Our starting design was a 63-residue minibinder that laid two helices against a mostly helical patch near the C-terminus of RuvA, a subunit of the Holliday junction branch migration complex, here from bacteria of the candidate phyla. Nothing was measured experimentally; every structure and binding effect is a computational prediction.

The target sequence: MFHFFVGSLKKIKSESFLVNPHFGVQVTYAGNQKEGEFFLYPYLDEQKKSVFYFAFDSFEQKESFEKMLKISGVGPKTAFQIVQIPIDELARAIEQLDTKLFQTIPGIGPKLAKKIILELKGNFQLQEAFDIGQNQKLFKSVVKSLQNLGYEPVRIKEVLKMYPHKLEKDQLAEVIKRVIKEI

The starting design: DFVFSPEVTPDEALIYEFIHAFALEMLAIYPPGSREGRKYRRLYRRFMRFYRRQRRKARRAAQ

Here is the predicted structure of the unmutated complex.
Amino acid sequence: MFHFFVGSLKKIKSESFLVNPHFGVQVTYAGNQKEGEFFLYPYLDEQKKSVFYFAFDSFEQKESFEKMLKISGVGPKTAFQIVQIPIDELARAIEQLDTKLFQTIPGIGPKLAKKIILELKGNFQLQEAFDIGQNQKLFKSVVKSLQNLGYEPVRIKEVLKMYPHKLEKDQLAEVIKRVIKEI
Amino acid sequence: DFVFSPEVTPDEALIYEFIHAFALEMLAIYPPGSREGRKYRRLYRRFMRFYRRQRRKARRAAQ
């Protein structure tokens, strides 16, 4: 079984393949990478009696997919669709207990959506990804706000790079003060 | 106290309120003719110009 593939994405009719000079494998892939490093998870299509692969852009995305599979009632296709949700949107839905986001995915009813949220709420890795997403949002908001006041975004971003990736809301005032002092 | 147009997010509104409060604090500390005083006066003027546009946008959106 292949866990890793370096190559190019090739679409033939409605099907996707990862190819290199020697061979190709059929994949289900929803990312934007056209070539490079892909992470694979094998699945058996029992109806076709064939092994196919889900492909991911990162090892972290594949790990998240594998964690979704451990949830009773979540199959491979459902798990693949869940991990396509942007991490900040997924984390927000879990924090707010928003079952509607999950119910947009075929096969997820209200009962399964609650189970998914409860299982993911205890997931430490997903909580860390949520914190990273919130920092990126605050970072963009600081840049946009100062840019709207007529300051140069390149200089603002240079100063912000000196700060840790994880920003707490109680640190925001100090970050803003330092950026203004330096620009 | 501040009324921003609907396009301003709550996080952005908080940032603008911090910038305004900080500019006033620094203007109270530094003499008006000092280098720092001129810097923070410019910041305050930029904020007030931006806010006046925001207030006009908010009034139109309420009509």

Every residue I number above 130 belongs to the target, and the rest belong to the binder. Along the binder's first helix, Ile15, Tyr16, Phe18, Ile19 and Phe22 covered a largely nonpolar stretch including target Val142, Leu146, Leu149, Ile176 and Ile180, while Asp11 and Glu12 paired with target lysines. From the second helix, Lys39, Leu43, Arg46 and Phe50 met the target around Lys181 and the Gly150–Tyr151 loop.

## Candidate 1

We began with Ile15 to Met and Arg46 to Gln. Assessed for binding to the target, this candidate was predicted to bind far less strongly than the starting design.

Ile15 had nestled among target Ser141, Val142, Ser145 and Ile176, while Arg46 had hydrogen-bonded to the Gly150 backbone and leaned on Tyr151. The candidate could not be placed reliably on the target, so either substitution may have done the damage. Neither was kept.

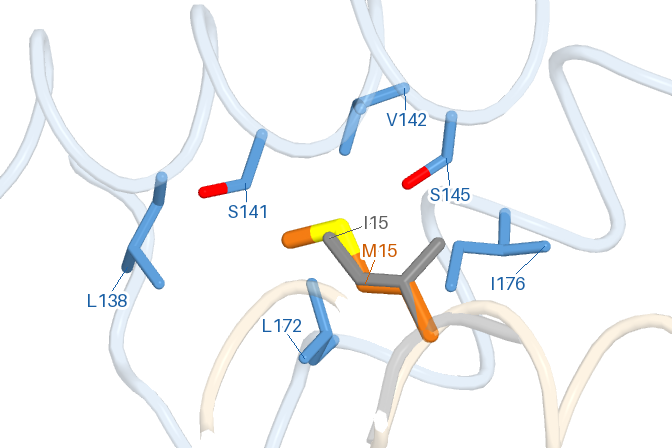
Ile15 to Met, with the old side chain gray, the new one orange, and target residues including Val142, Ser145 and Ile176 blue. Throughout, dashed lines are the polar contacts of just the one model drawn; the text follows the consensus of the predictions, so the two can differ.

## Candidate 2

With Glu12 to Met, the predicted affinity of the binder for the target rose.

The glutamate, early in the first helix, had formed a salt bridge with target Lys144. Methionine gave that up but still lay against the lysine and also reached Ser141, while binder Tyr16 gained a hydrogen bond to the Ser145 backbone. A flexible nonpolar chain may have been worth more here than a charge pair competing with water. This became the best design so far.

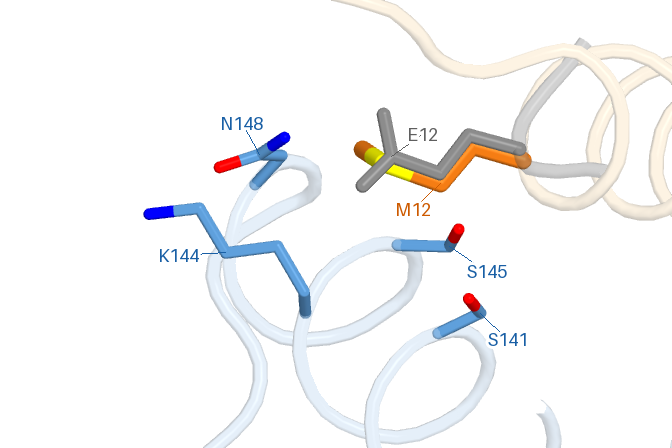
Glu12 to Met, beside target Ser141, Lys144, Ser145 and Asn148.

## Candidate 3

In the model, Arg53 to Thr rendered the binder neither noticeably more nor less sticky toward the target.

Arg53, on the second helix, had only grazed target Asn148, and threonine made no lasting contact, so there was apparently little to lose. The design kept its arginine.

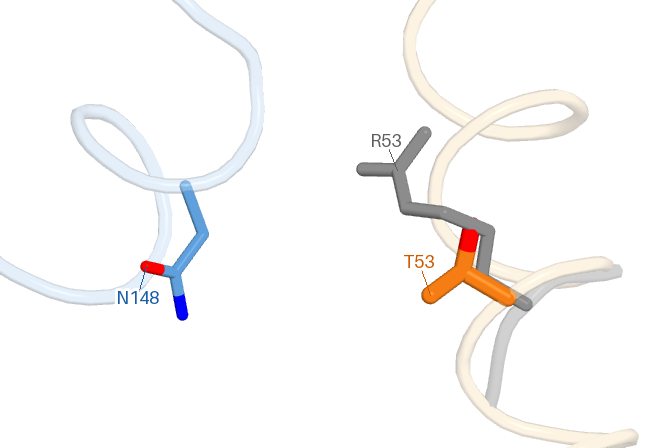
Arg53 to Thr, near target Asn148.

## Candidate 4

Here's the takeaway for Glu25 to Gln with Leu43 to Tyr: predicted binding deteriorated sharply.

Glu25 had merely brushed target Lys177, whereas Leu43 had sat against Tyr151 and Ile180. A bulky tyrosine might not fit the leucine's space, but no dependable bound structure emerged and the substitutions were not separated. Both were dropped.

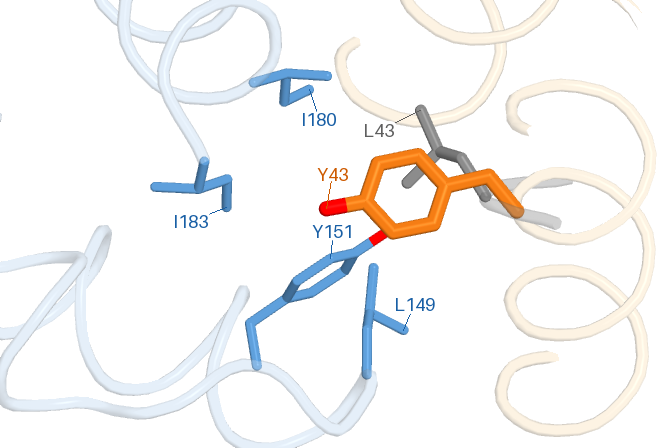
Leu43 to Tyr, overlaid on the earlier design's pose, with target Leu149, Tyr151 and Ile180.

## Candidate 5

On this prediction, Phe22 to His together with Phe50 to Leu would make binding stronger.

Histidine kept the phenylalanine's contacts with target Lys177 and Ile180 but not Lys181, and Leu50 met Asn148 and Leu149 as Phe50 had. Elsewhere, binder Glu25 gained a salt bridge to Lys177, and Tyr40 settled against Ile180. A smaller, more polar ring may suit this lysine-lined edge, though we cannot credit either substitution alone. Both were carried forward.

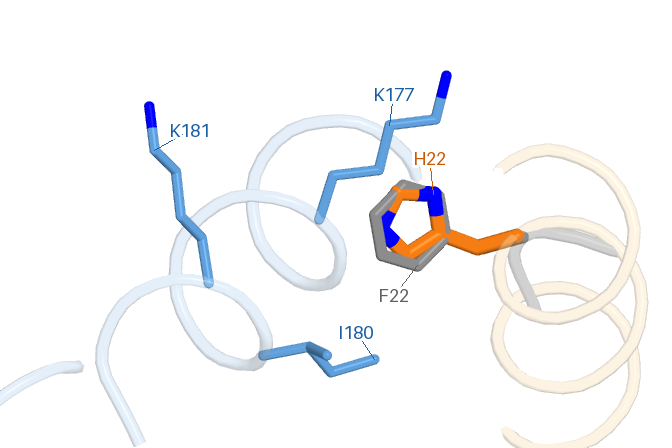
Phe22 to His, with target Lys177, Ile180 and Lys181.

## Candidate 6

Next came Asp11 to Gln, Leu14 to Met, Glu25 to Asn and Lys39 to Arg. When binding was computed, the candidate bound far less strongly than the best design so far.

Asp11 and Glu25 had formed salt bridges with target Lys169 and Lys177, which neutral amides cannot reproduce. Lys39 had hydrogen-bonded to the backbone of Ile180 and Lys181, while Leu14 had scarcely reached Leu172. Lost charge pairing is a plausible cause, but without a trustworthy pose the new contacts are unknown. None of these substitutions stayed.

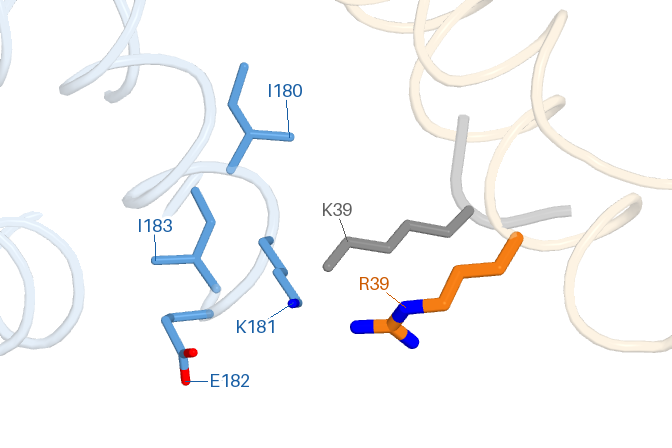
Lys39 to Arg, superimposed on the earlier design's pose, with target Ile180 through Ile183.

## Candidate 7

With Phe18 to His, Leu24 to Ile, Leu50 back to Phe and Arg53 to Ala, the modelled affinity rose.

His18, on the first helix, rested on target Leu172, Ala173 and Ile176 just as phenylalanine had. Phe50 retained the leucine's partners, Asn148 and Leu149, and positions 24 and 53 had no persistent contact before or after. The contacts therefore don't explain the gain. All four substitutions entered the best design so far.

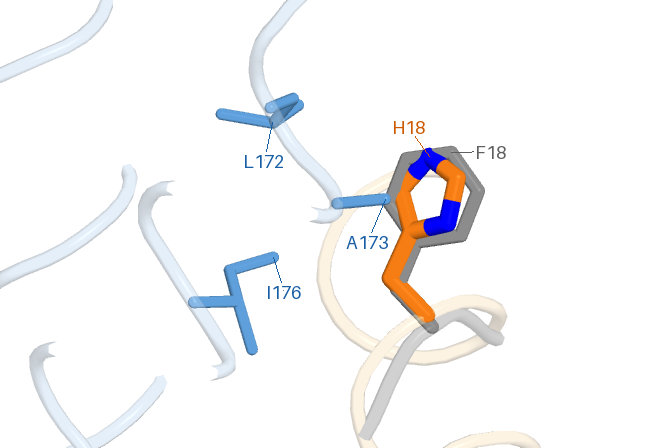
Phe18 to His, against target Leu172, Ala173 and Ile176.

## Candidate 8

His22 to Trp was predicted to render the binder less sticky toward the target.

Tryptophan still touched target Lys177 and Ile180, but its neighbours suffered: binder Ile19 lost contact with Leu146 and Ile180, and the salt bridge from Glu25 to Lys177 disappeared. The larger ring may have propped this part of the helix away from the target. Histidine stayed.

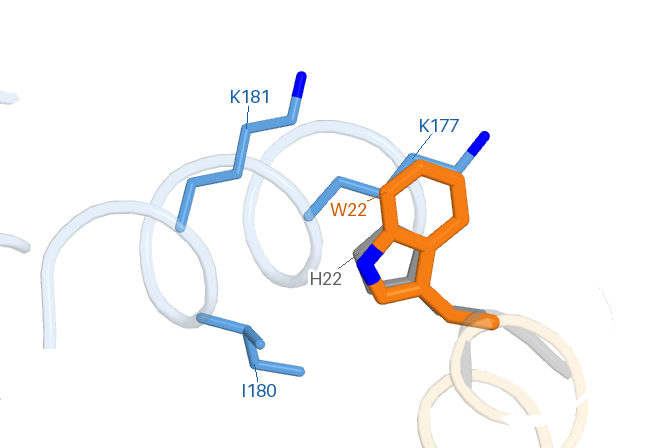
His22 to Trp, with target Lys177, Ile180 and Lys181.

## Candidate 9

For Asp11 to Trp, Ile15 to Gln, His22 to Lys and Lys39 to Trp, the takeaway was that computed binding deteriorated greatly.

No convincing bound arrangement was found, so we can only reason from the old contacts. Tryptophans would be poor replacements for Asp11's salt bridge and Lys39's hydrogen bonds to the target backbone. Glutamine would put a polar group beside target Val142 and Ile176, and Lys22 a positive charge beside Lys177. Any of these could have hurt, and the candidate was set aside.

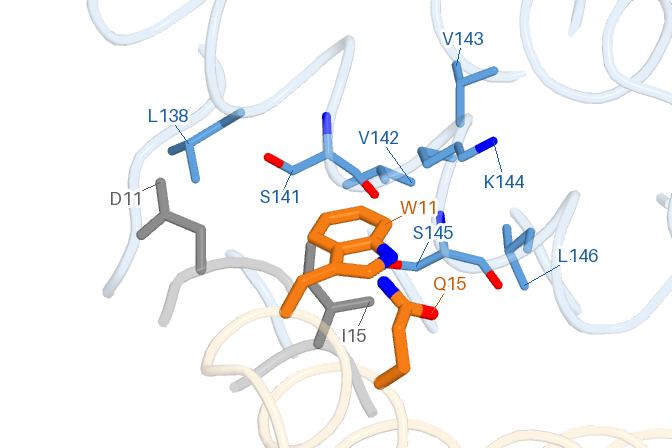
Asp11 to Trp and Ile15 to Gln, placed on the earlier design's pose, with target residues including Leu138, Ser141, Val142 and Ser145.

## Candidate 10

Asp11 to Glu, Tyr16 to Asn, His18 to Val and Lys39 to Arg would, on this prediction, make binding much weaker.

Glu11 paired with target Lys137 instead of Lys169. Asn16 hydrogen-bonded to Ser145 but lacked the tyrosine's contact with Leu149 and its bond to Asn148. Val18 no longer reached Leu172, and Arg39 held the backbone of Lys181 but not Ile180. Binder Phe47 gained contact with Leu149, but Glu25 lost its salt bridge. The losses probably added up, and nothing was carried forward.

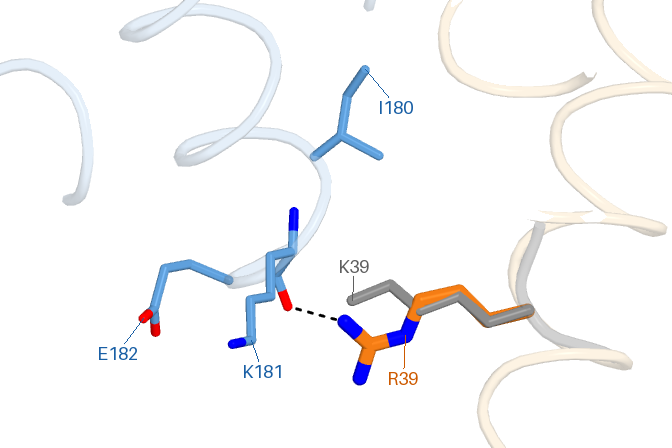
Lys39 to Arg, beside target Ile180, Lys181 and Glu182.

## Candidate 11

Binding was next assessed for Gly37 to His with Lys57 to Ala, and the candidate was expected to bind about as strongly as the best design so far.

Both positions lie on the second helix, and neither engaged the target steadily with its old or new residue, which likely explains the indifference. The design stayed as it was.

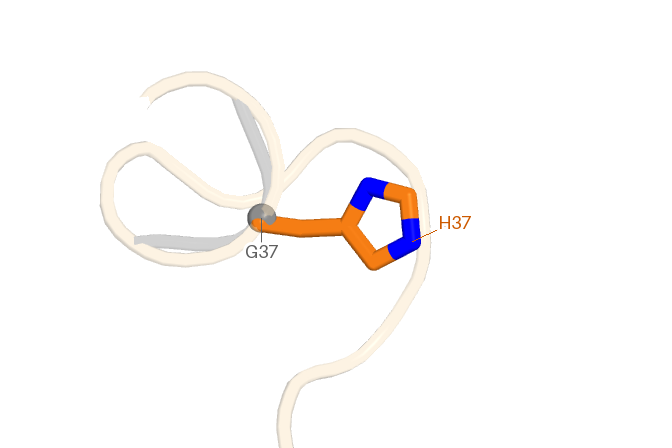
Gly37 to His, with the old binder overlaid on the new pose and no target residue near enough to draw.

## Candidate 12

With Glu17 to Lys, the predicted affinity stayed about where it was.

Although it follows Tyr16 on the first helix, position 17 made no sustained target contact with either charge, which suggests it faces away from the interface. Glutamate was retained.

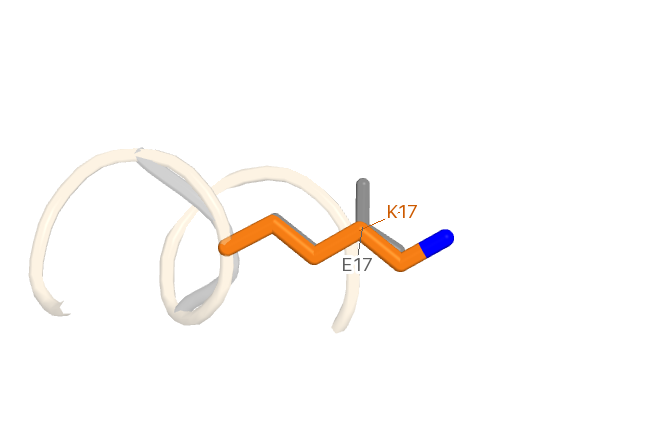
Glu17 to Lys, with no target residue close enough to show.

## Candidate 13

Met12 to Asn and Phe47 to Val rendered the modelled binder far less sticky toward the target.

Where methionine had lain along target Ser141 and Lys144, the short, polar asparagine only skimmed Ser145. Nearby, binder Asp11 lost both Leu138 and its salt bridge to Lys169, and Tyr16 lost its bond to the Ser145 backbone. Val47 met Leu149 more fully than Phe47 had, and Ile19 picked up Ile176. The pattern suggests the start of the first helix loosened, although Val47 may share the blame. Neither substitution was adopted.

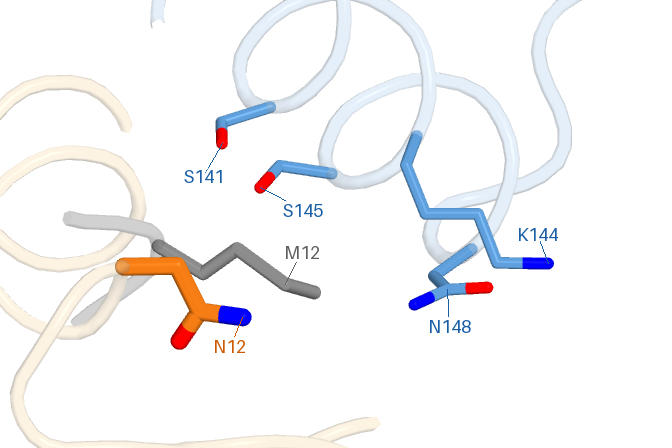
Met12 to Asn, near target Ser141, Lys144, Ser145 and Asn148.

## Candidate 14

The takeaway for Ser5 to Gly: predicted binding held roughly steady.

Neither residue at this loop position kept in touch with the target. Binder Ile15 did lose contact with Ile176, for no evident reason and at no clear cost. Serine remained.

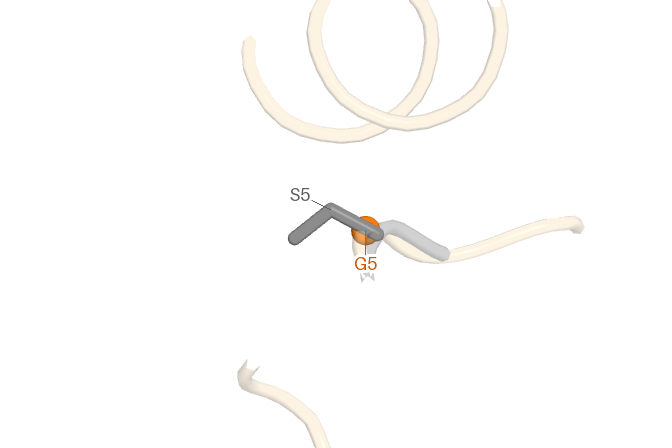
Ser5 to Gly, with no target residue within drawing distance.

## Candidate 15

On this prediction, Tyr16 to Ile, Lys39 to Ile, Arg46 to Lys and Phe50 to Leu would make binding far weaker.

The side chains of Tyr16, Lys39 and Arg46 had all hydrogen-bonded to the target backbone. Isoleucine side chains cannot do that, and lysine may not match arginine's reach to Gly150. Leu50 had appeared in an improved candidate, making it a less likely culprit, but there was no reliable pose to check. These substitutions were discarded.

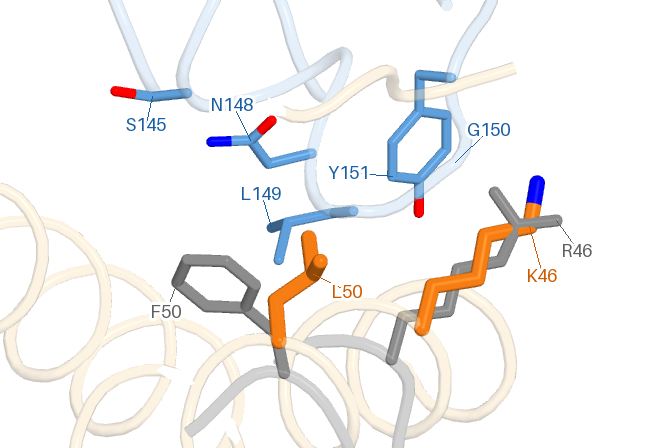
Arg46 to Lys and Phe50 to Leu, overlaid on the earlier design's pose, with target Asn148, Leu149, Gly150 and Tyr151.

## The resulting design

The overall best was candidate 7: DFVFSPEVTPDMALIYEHIHAHAIEMLAIYPPGSREGRKYRRLYRRFMRFYRAQRRKARRAAQ

It differed from the start by Glu12 to Met, Phe18 to His, Phe22 to His, Leu24 to Ile and Arg53 to Ala. It was predicted to bind far better than the starting design, with a confidently modelled interface.

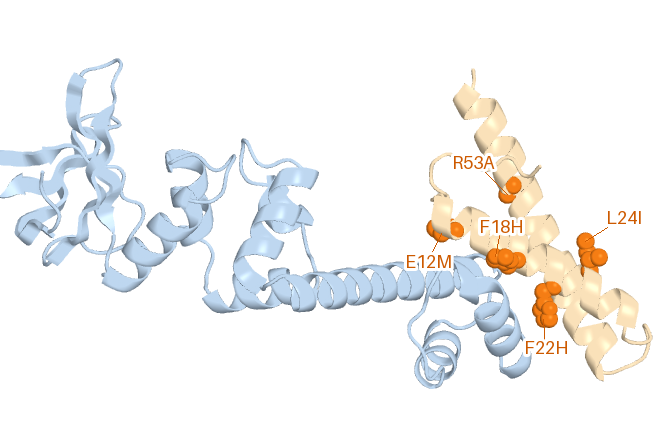
The whole final complex, with the target pale blue, the binder pale orange, and side chains that differ from the start as orange spheres.

So what does this target want from a binder? The predictions favor a nonpolar core, with binder Ile15, Ile19 and Leu43 covering the target's leucines, isoleucines and Tyr151. They favor methionine at 12 over glutamate, the only gain traced to a single substitution. Histidines at 18 and 22 fit well, though each arrived with other changes, and both phenylalanine and leucine appeared at 50 in improved designs.

Around that core, the predictions favor Asp11 and Glu25 facing target Lys169 and Lys177, and Tyr16, Lys39 and Arg46 offering hydrogen bonds to the target backbone. The substitutions tried at binder positions 5, 17, 37 and 57, and threonine at 53, mattered little.

They argue against a ring as large as tryptophan at 22. Less directly, because these changes came in groups, they also warn against replacing Ile15, enlarging Leu43, putting a short polar residue at 12, neutralizing the acids at 11 and 25, or exchanging the side chains that hold the target's backbone.